# Designing a minibinder for N-acetylmuramoyl-L-alanine amidase

The target is N-acetylmuramoyl-L-alanine amidase: MAGAKTWSKLGYETADEVTPGGRTIKKIILHCSATPEGEDYSIDTIDHSHKARNFSYYIDPDTKEKHYIGYHYIIKRDGTIVRCRPENVRGCHTSNHNYDSIGICYIGGCPARSVKDWNKQGKDTRTEAQKASINKLVRELKGKYGNPEVYGHRDFAAKACPSFDARTEFKNFK

The starting binder is: RKISKSELEARLERHGISKDNAMALFKSLLPDYMENRGRDADSLVERIKSFDDMYEIMQSMDDDFDDNFDAMLFNKF

Modelled complex:
């Protein structure tokens, strides 16, 4: 597996959402958390945000807790890859495209708080560590799922997310 | 400009967001916000036992925190 850090005792799956034998993956979709440059955020914060927005959940098989985080992976600012929603569970990150995709979210995507209206504009804030981790994870997923194409959220929605042109960046990625 | 409690409650209701879920988000976001500034949030989080407690602490926070919380709740970006 990629060097993903499992979120809190969680390598879990829902019985209701699990696809036996895995899912057919056609796309990797990159996201940002839309948070200010220079700041990191806990997985719990993203999970609580997604719960508040009524995202679908899965159940941790060990704790029986519901978890609402819609991304399969979070990339922290130091490059740490955190596995969240299991790959065989449908994501909740891109309307009409969750069925056949893996969602990867890096922490960042907005300018620093010192910038006026930082929360209303996108910026590619990926650290060098985050870029390296995204590349590693994408390479591993392409090998695992038969070379799925890489997109940004903005390829499917009127959004700045992931605050860079992921489709172009990964077009000839090996 | 600070949103009033009644305005916040009305906005949460319009978006189908429960007070409990908004409070849970606030309680996880506050430590993230303060840790990015080298500060501990444990005593503030411990004071939050109700939505009213949350709102009281929210009034002492700066506009940057408020913008964070709003964005996380309502997905405005």
């Amino acid at each position: 597996m990629a060097g993903a850090k499992t979120w809190s005792k969680l390598g879990y799956e829902t019985a209701d959402e699990v696809t036996p034998g895995g899912r057919t993956i056609k796309k990797i979709i990159l996201h940002c958390s839309a948070t200010p440059e220079g700041e990191d955020y806990s997985i719990d914060t993203i999970d609580h945000s997604h719960k508040a927005r009524n995202f679908s959940y899965y159940i941790d098989p060990d704790t029986k807790e519901k978890h609402y985080i819609g991304y399969h992976y979070i990339i922290k600012r130091d490059g740490t890859i955190v596995r969240c929603r299991p790959e065989n569970v449908r994501g909740c990150h891109t309307s009409n495209h969750n069925y056949d995709s893996i969602g990867i979210c890096y922490i960042g995507g907005c300018p620093a708080r010192s910038v006026k209206d930082w929360n209303k504009q996108g910026k590619d804030t990926r650290t060098e560590a985050q870029k390296a981790s995204i590349n590693k994870l994408v390479r591993e997923l392409k090998g695992k799922y038969g070379n799925p194409e890489v997109y940004g959220h903005r390829d499917f929605a009127a959004k700045a997310c992931p605050s860079f042109d992921a489709r172009t960046e990964f077009k000839n990625f090996k | 400009r600070k949103i009033s409690k009644s305005e916040l409650e009305a906005r949460l209701e319009r978006h189908g967001i429960s007070k409990d879920n908004a409070m849970a988000l606030f309680k996880s976001l506050l430590p993230d916000y303060m840790e990015n500034r080298g500060r501990d949030a444990d005593s503030l989080v411990e004071r939050i036992k109700s939505f009213d407690d949350m709102y009281e602490i929210m009034q002492s926070m700066d506009d940057d925190f408020d913008d964070n919380f709003d964005a996380m709740l309502f997905n405005k970006f």

Every complex described here is a computed model, and every binding outcome is a prediction drawn from it rather than a measurement.

## Helix 2 and helix 5

Problem: How does Leu25Asp, in binder helix 2, affect the starting design?

Solution: Predicted affinity decreases sharply. Leu25 rests against target Thr45, His48 and Ser49, whereas the aspartate mutant cannot be placed reliably. Burying a charge where a hydrophobic side chain sat is probably costly. The starting design remains the running best.

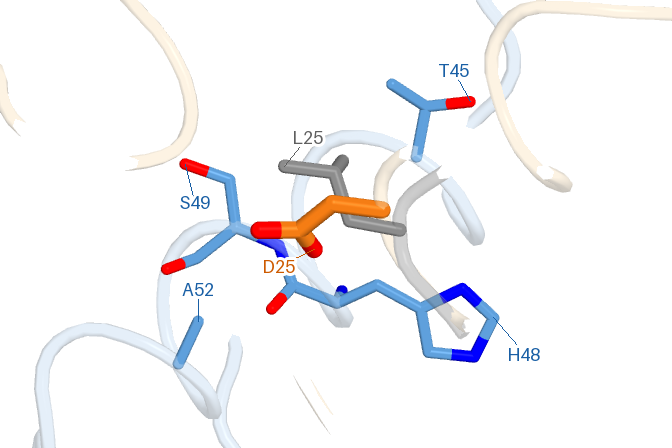
Leu25Asp overlaid on the earlier pose, with the old side chain gray, the new one orange and target Thr45, His48, Ser49 and Ala52 blue. In every panel, a dashed line is a polar contact in that particular model; the discussion ignores those that don't recur across predictions.

Problem: What does Asp67Pro do in binder helix 5?

Solution: The modelled interface improves, making this mutant the running best. Both residues lie against target Asn119, and binder Asp64 stops packing against target Arg113, so the contacts do not explain the gain. Proline may steady the local backbone by restricting its rotation.

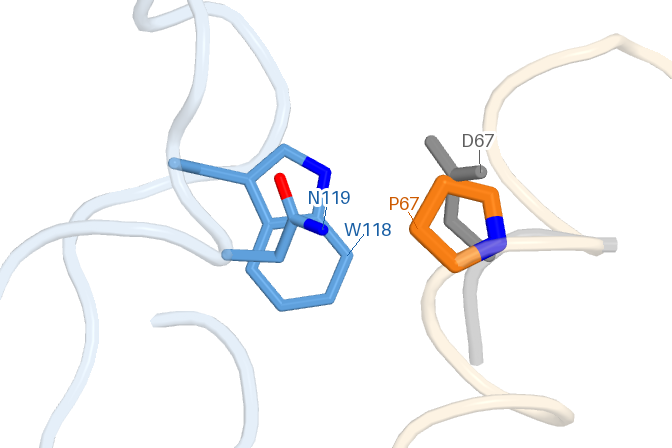
Asp67Pro beside target Trp118 and Asn119.

Problem: With Pro67 retained, how does Asp64Gln fare in the same helix?

Solution: Predicted binding is essentially unchanged, and Asp64 stays. Glutamine preserves the backbone hydrogen bond to target Arg113 and adds a hydrogen bond to target Trp118, without evident benefit. A negative charge seems unnecessary here.

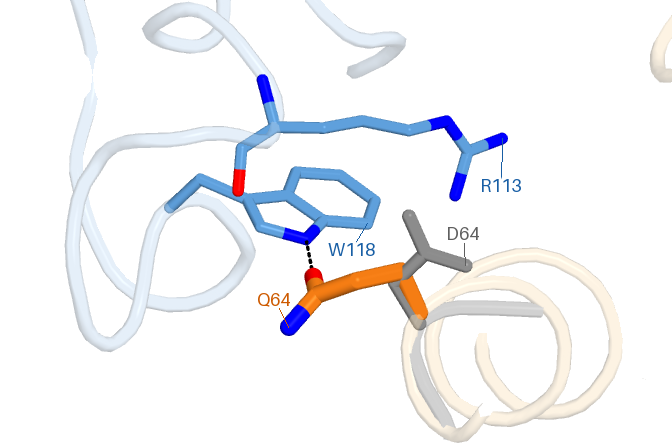
Asp64Gln with target Arg113 and Trp118.

## The C-terminal loop and helix 2

Problem: What follows from Asn75Lys in the binder's C-terminal loop?

Solution: The modelled interface deteriorates greatly, and the substitution is dropped. Asn75 hydrogen-bonds to target Arg53 and Lys159, but lysine finds no lasting partner. The binder shifts, separating its Ala24 from target His48 and its Leu25 from target Thr45. Repulsion between the new lysine and the positively charged Arg53 and Lys159 is a plausible cause.

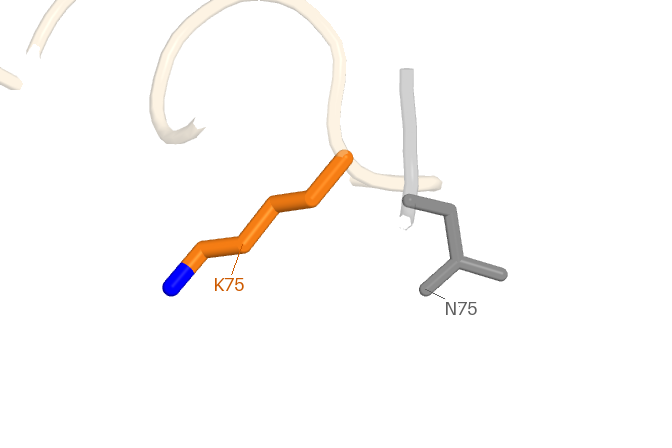
Asn75Lys, with the old binder overlaid on the new pose and no target residue near enough to draw.

Problem: Ser28His and Arg37Gln in helix 2 are combined with Asn75Gly and Phe77Gln in the terminal loop. What happens?

Solution: Predicted affinity increases, and all four substitutions enter the running best. His28 trades serine's side-chain hydrogen bonds to target Thr45 and His48 for packing against His48, while still touching Asp44 and Thr45. Gln37 has no stable contact, but removes a positive charge near target Arg113, possibly easing repulsion.

Gly75 gives up asparagine's hydrogen bonds, suggesting that they are dispensable in this setting. Gln77 leaves the target patch that phenylalanine covered, including Ala34, Cys110 and Gln121, and only grazes Ala158 and Lys159. Binder Lys76 now meets target Ala34 and hydrogen-bonds to the backbone of target Asn119. Binder Asp64 regains its packing against target Arg113, while binder Ala24 loses target His48. No single substitution can be credited.

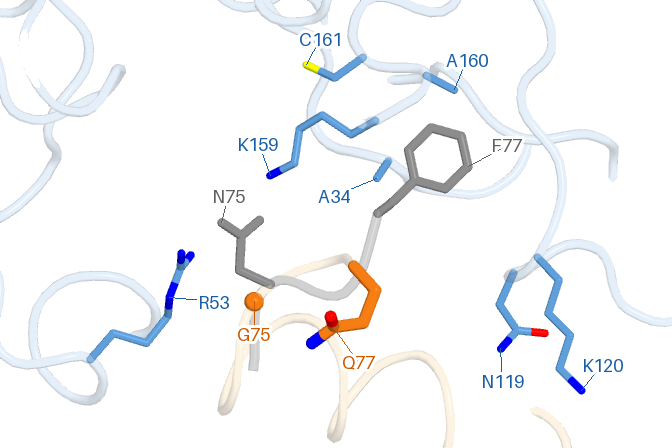
Phe77Gln and Asn75Gly among target residues including Ala34, Arg53, Asn119 and Lys159.

## Around target Arg113 and Arg53

Problem: How does the new running best respond to Tyr33Trp in helix 2?

Solution: Predicted binding is reduced, so Tyr33 stays. Either ring lies against target Arg113. Binder Pro67 gains contact with target Trp118, while binder Lys76 loses its hydrogen bond to target Asn119. The larger ring may fit less well, though these contacts give no clear explanation.

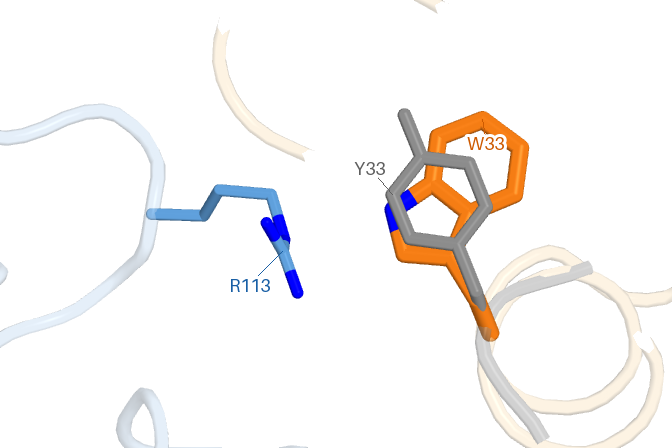
Tyr33Trp next to target Arg113.

Problem: What results from Asn36Arg in helix 2, Phe65Lys and Leu73Val in helix 5, and Gly75Asn in the terminal loop?

Solution: There is a large decrease in predicted affinity, and none is kept. In the running best, Asn36 touches target Glu39 and hydrogen-bonds to the backbone of target Asp40. Binder Phe65 only brushes target Arg113, as binder Leu73 and Gly75 do target Arg53. The mutant has no dependable placement. New positive charges near Arg113 could be responsible, but the effects cannot be separated.

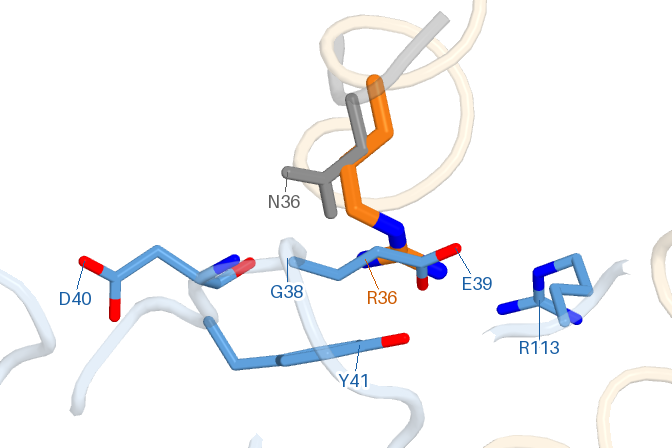
Asn36Arg overlaid on the earlier pose, with target Gly38, Glu39, Asp40, Tyr41 and Arg113.

## Helix 1 and helix 5

Problem: What is the effect of Ser6Ala in binder helix 1?

Solution: Predicted affinity holds about level, and Ser6 is retained. Neither residue makes sustained contact with the target. Binder Lys76 loses its hydrogen bonds to target Asn119 and Lys159, which suggests that those bonds contribute little.

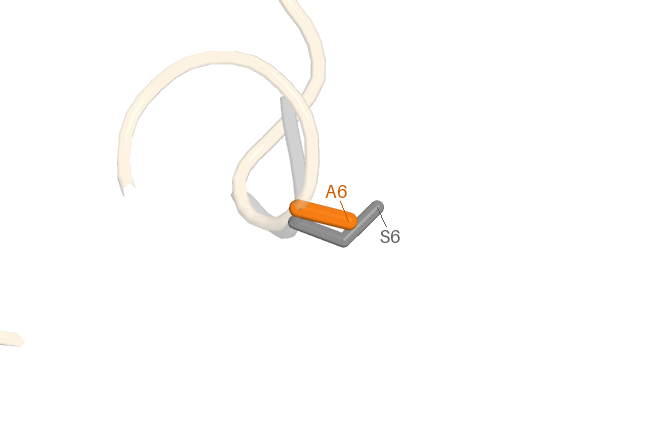
Ser6Ala, with no target residue near enough to draw.

Problem: How does Pro67Phe in helix 5 compare with the running best?

Solution: Predicted binding is greatly reduced, and Pro67 stays. Proline sits against target Asn119, but phenylalanine makes no persistent contact and the binder moves. Binder Met72 loses its packing against target Ser49, and binder Lys76 its bonds to target Asn119 and Lys159. This position may lack room for a bulky ring in the earlier arrangement.

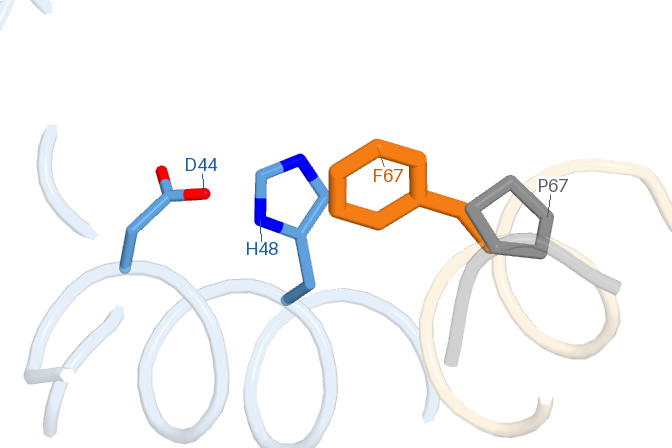
Pro67Phe with target Asp44 and His48, the old binder overlaid on the new pose.

Problem: What does Asp64Ser do in the same helix?

Solution: The modelled interface is about as good as before, and the running best stands. Like aspartate, serine lies against target Arg113 and hydrogen-bonds to it through the backbone. Reliance on the backbone may explain why aspartate, glutamine and serine serve similarly.

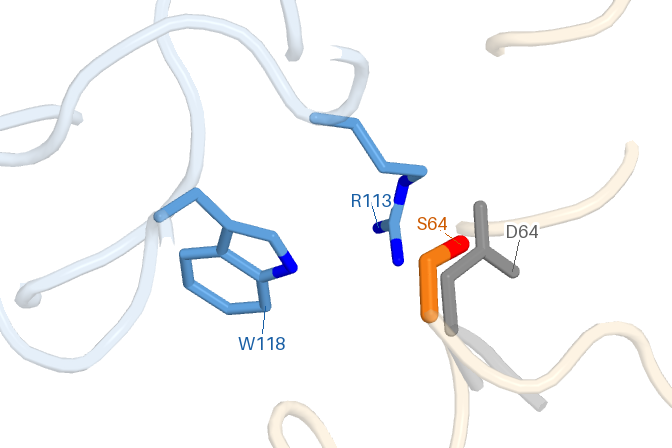
Asp64Ser with target Arg113 and Trp118.

## Helix 2 and neighbouring segments

Problem: What happens with Leu25Glu in helix 2?

Solution: Predicted affinity decreases steeply, so Leu25 remains. Leucine's fit against target Thr45, His48 and Ser49 gives way to a complex with no trustworthy arrangement. Glutamate is longer than aspartate yet also fares badly, pointing to charge rather than reach as the difficulty.

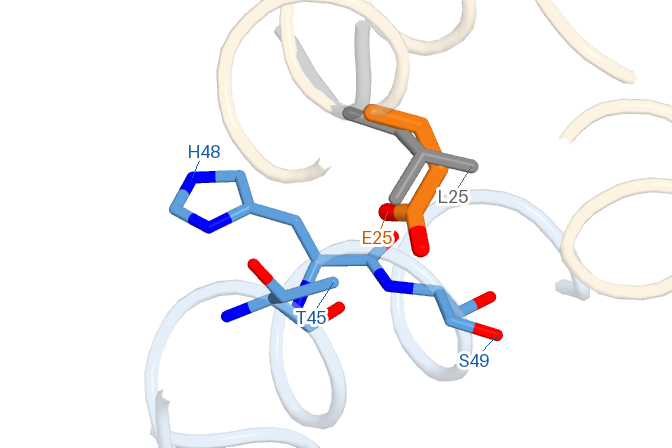
Leu25Glu overlaid on the earlier pose, with target Thr45, His48 and Ser49.

Problem: His28Phe in helix 2 joins Asp64Val and Phe65His in helix 5 and Gln77Leu at the terminus. How does this mutant fare?

Solution: The modelled interface deteriorates severely, and the set is discarded. Phe28 reproduces histidine's contacts with target Asp44, Thr45 and His48, and Leu77 reaches target Ala34. However, Val64 loses aspartate's hold on target Arg113, His65 loses phenylalanine's faint touch, and binder Asn68 no longer hydrogen-bonds to that arginine. Disruption around Arg113 may outweigh its new salt bridge with binder Asp66, although no substitution is tested alone.

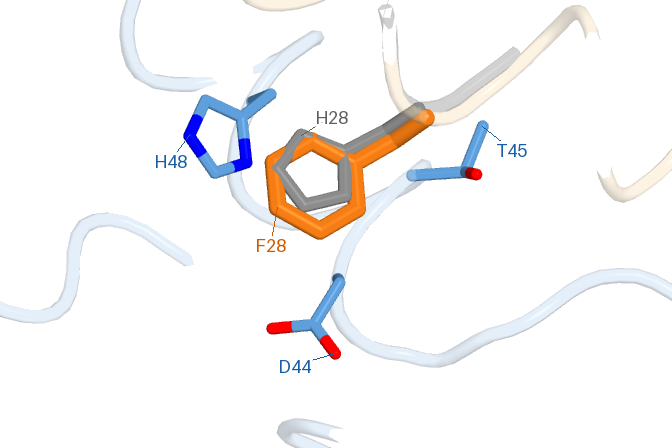
His28Phe beside target Asp44, Thr45 and His48.

Problem: What comes of the loop substitutions Gly16Tyr and Gly75Ile together with Asn21Trp and Tyr33Asp in helix 2?

Solution: Predicted binding is much reduced, leaving the running best in place. Beforehand, the Gly16 backbone hydrogen-bonds to target Asn54, Asn21 meets target Lys51 and Ala52, Tyr33 lies against target Arg113, and Gly75 skims target Arg53. The mutant's position is too uncertain to assign contacts. Crowding, lost glycine flexibility or removal of the tyrosine ring could each contribute.

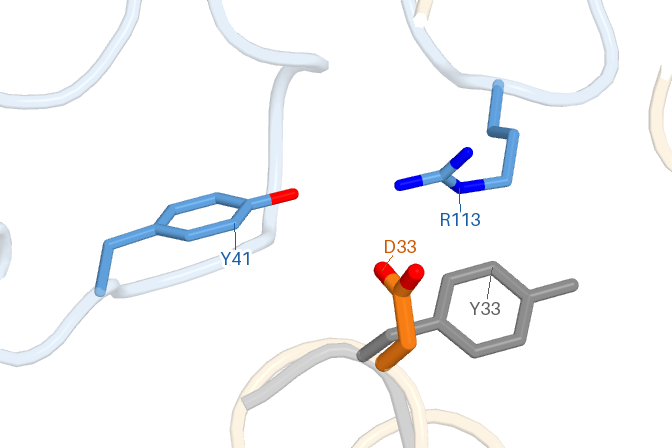
Tyr33Asp overlaid on the earlier pose, with target Tyr41 and Arg113.

Problem: How do Leu25Met and Tyr33Ala in helix 2 perform alongside the loop substitutions Ser18Lys and Gln77Met?

Solution: Predicted affinity decreases greatly, and none is carried forward. Position 18 still has no stable target contact. Met77 gains packing against target Ala34, Cys110 and Gln121, plus a backbone hydrogen bond with target Ala160. Meanwhile, Met25 loses target Thr45, Ala33 scarcely reaches target Arg113, and binder Met72 loses its backbone bond to target Ser49. Gains at the terminus apparently cannot offset these central losses, though individual effects remain unresolved.

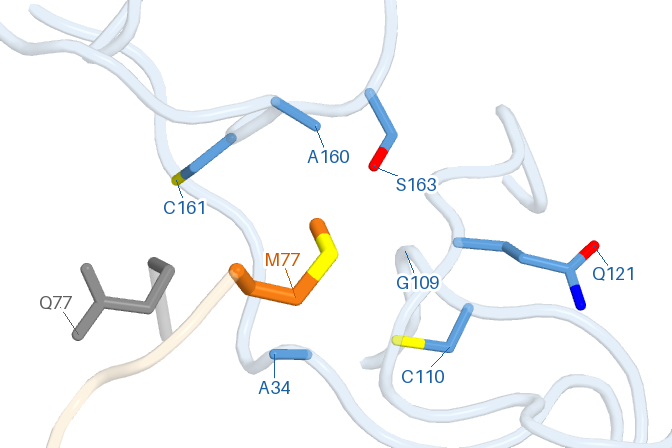
Gln77Met with target residues including Ala34, Cys110, Gln121 and Ala160, the old binder overlaid on the new pose.

## Around target Ala52 and Tyr41

Problem: What is the effect of Ile17Gln in the binder loop before helix 2?

Solution: The modelled interface deteriorates sharply, so Ile17 stays. Isoleucine rests against target Ala52, whereas the mutant yields no reliable binding arrangement. A polar amide is probably a poor partner for alanine's methyl group.

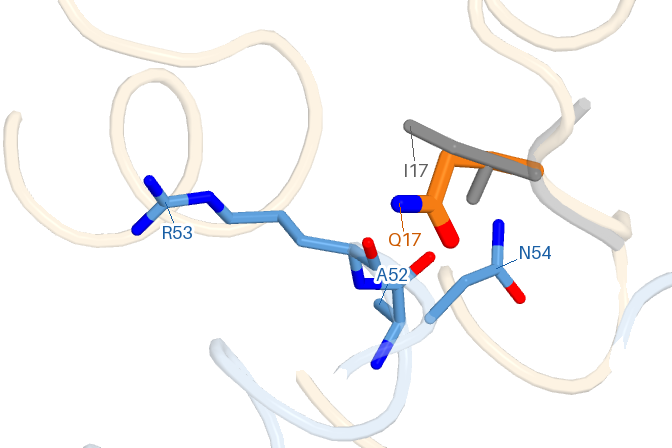
Ile17Gln overlaid on the earlier pose, with target Ala52, Arg53 and Asn54.

Problem: How does Asn68Gln fare in binder helix 5?

Solution: Predicted binding is roughly unchanged, and Asn68 is kept. Both amides hydrogen-bond to target Tyr41 and Arg113 and touch target Trp118, which may explain the tolerance. Glutamine adds packing against Tyr41, and binder Asp64 forms a salt bridge with Arg113, but binder Pro67, Met72 and Lys76 each lose some packing.

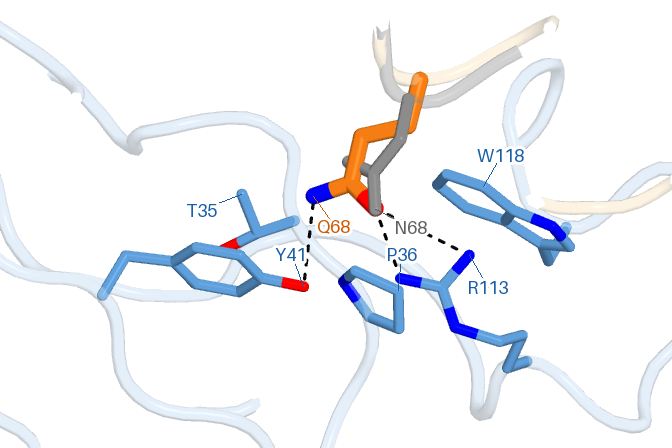
Asn68Gln with target Thr35, Pro36, Tyr41, Arg113 and Trp118.

## The whole interface

The overall best design carries Ser28His, Arg37Gln, Asp67Pro, Asn75Gly and Phe77Gln. Its predicted binding is improved over the start, and its interface is modelled with confidence.

Its sequence is: RKISKSELEARLERHGISKDNAMALFKHLLPDYMENQGRDADSLVERIKSFDDMYEIMQSMDDDFDPNFDAMLFGKQ

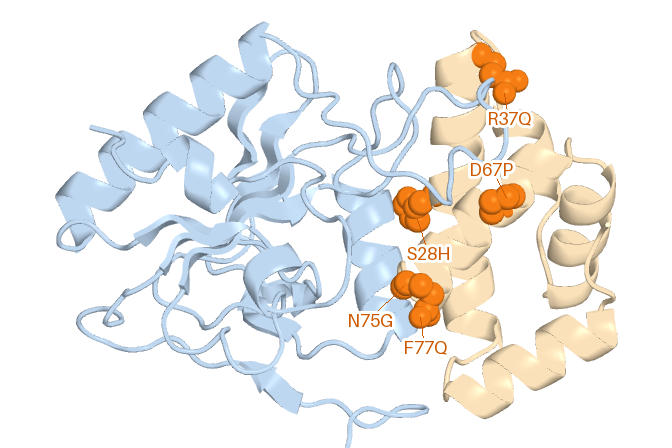
The final complex, with the target pale blue, the binder pale orange and side chains that differ from the start as orange spheres.

The predictions favor hydrophobic side chains at binder positions 17 and 25, facing the target helix from Thr45 to Ala52. Binder Asn21, His28, Leu29 and Met72 also cover that helix, and binder Asp32 hydrogen-bonds to target Ser42 and Thr45, though none of these is tested alone. Around target Arg113, the models prefer tyrosine to tryptophan at binder position 33, and accept either amide at 68 and aspartate, glutamine or serine at 64. Proline is the favored residue among those tried at 67.

The predictions argue against acidic residues at binder position 25, glutamine at 17, phenylalanine at 67 and lysine at 75. More tentatively, they favor keeping positive charge away from target Arg53 and Arg113, and preserving the central contacts over adding new ones at the binder's terminus.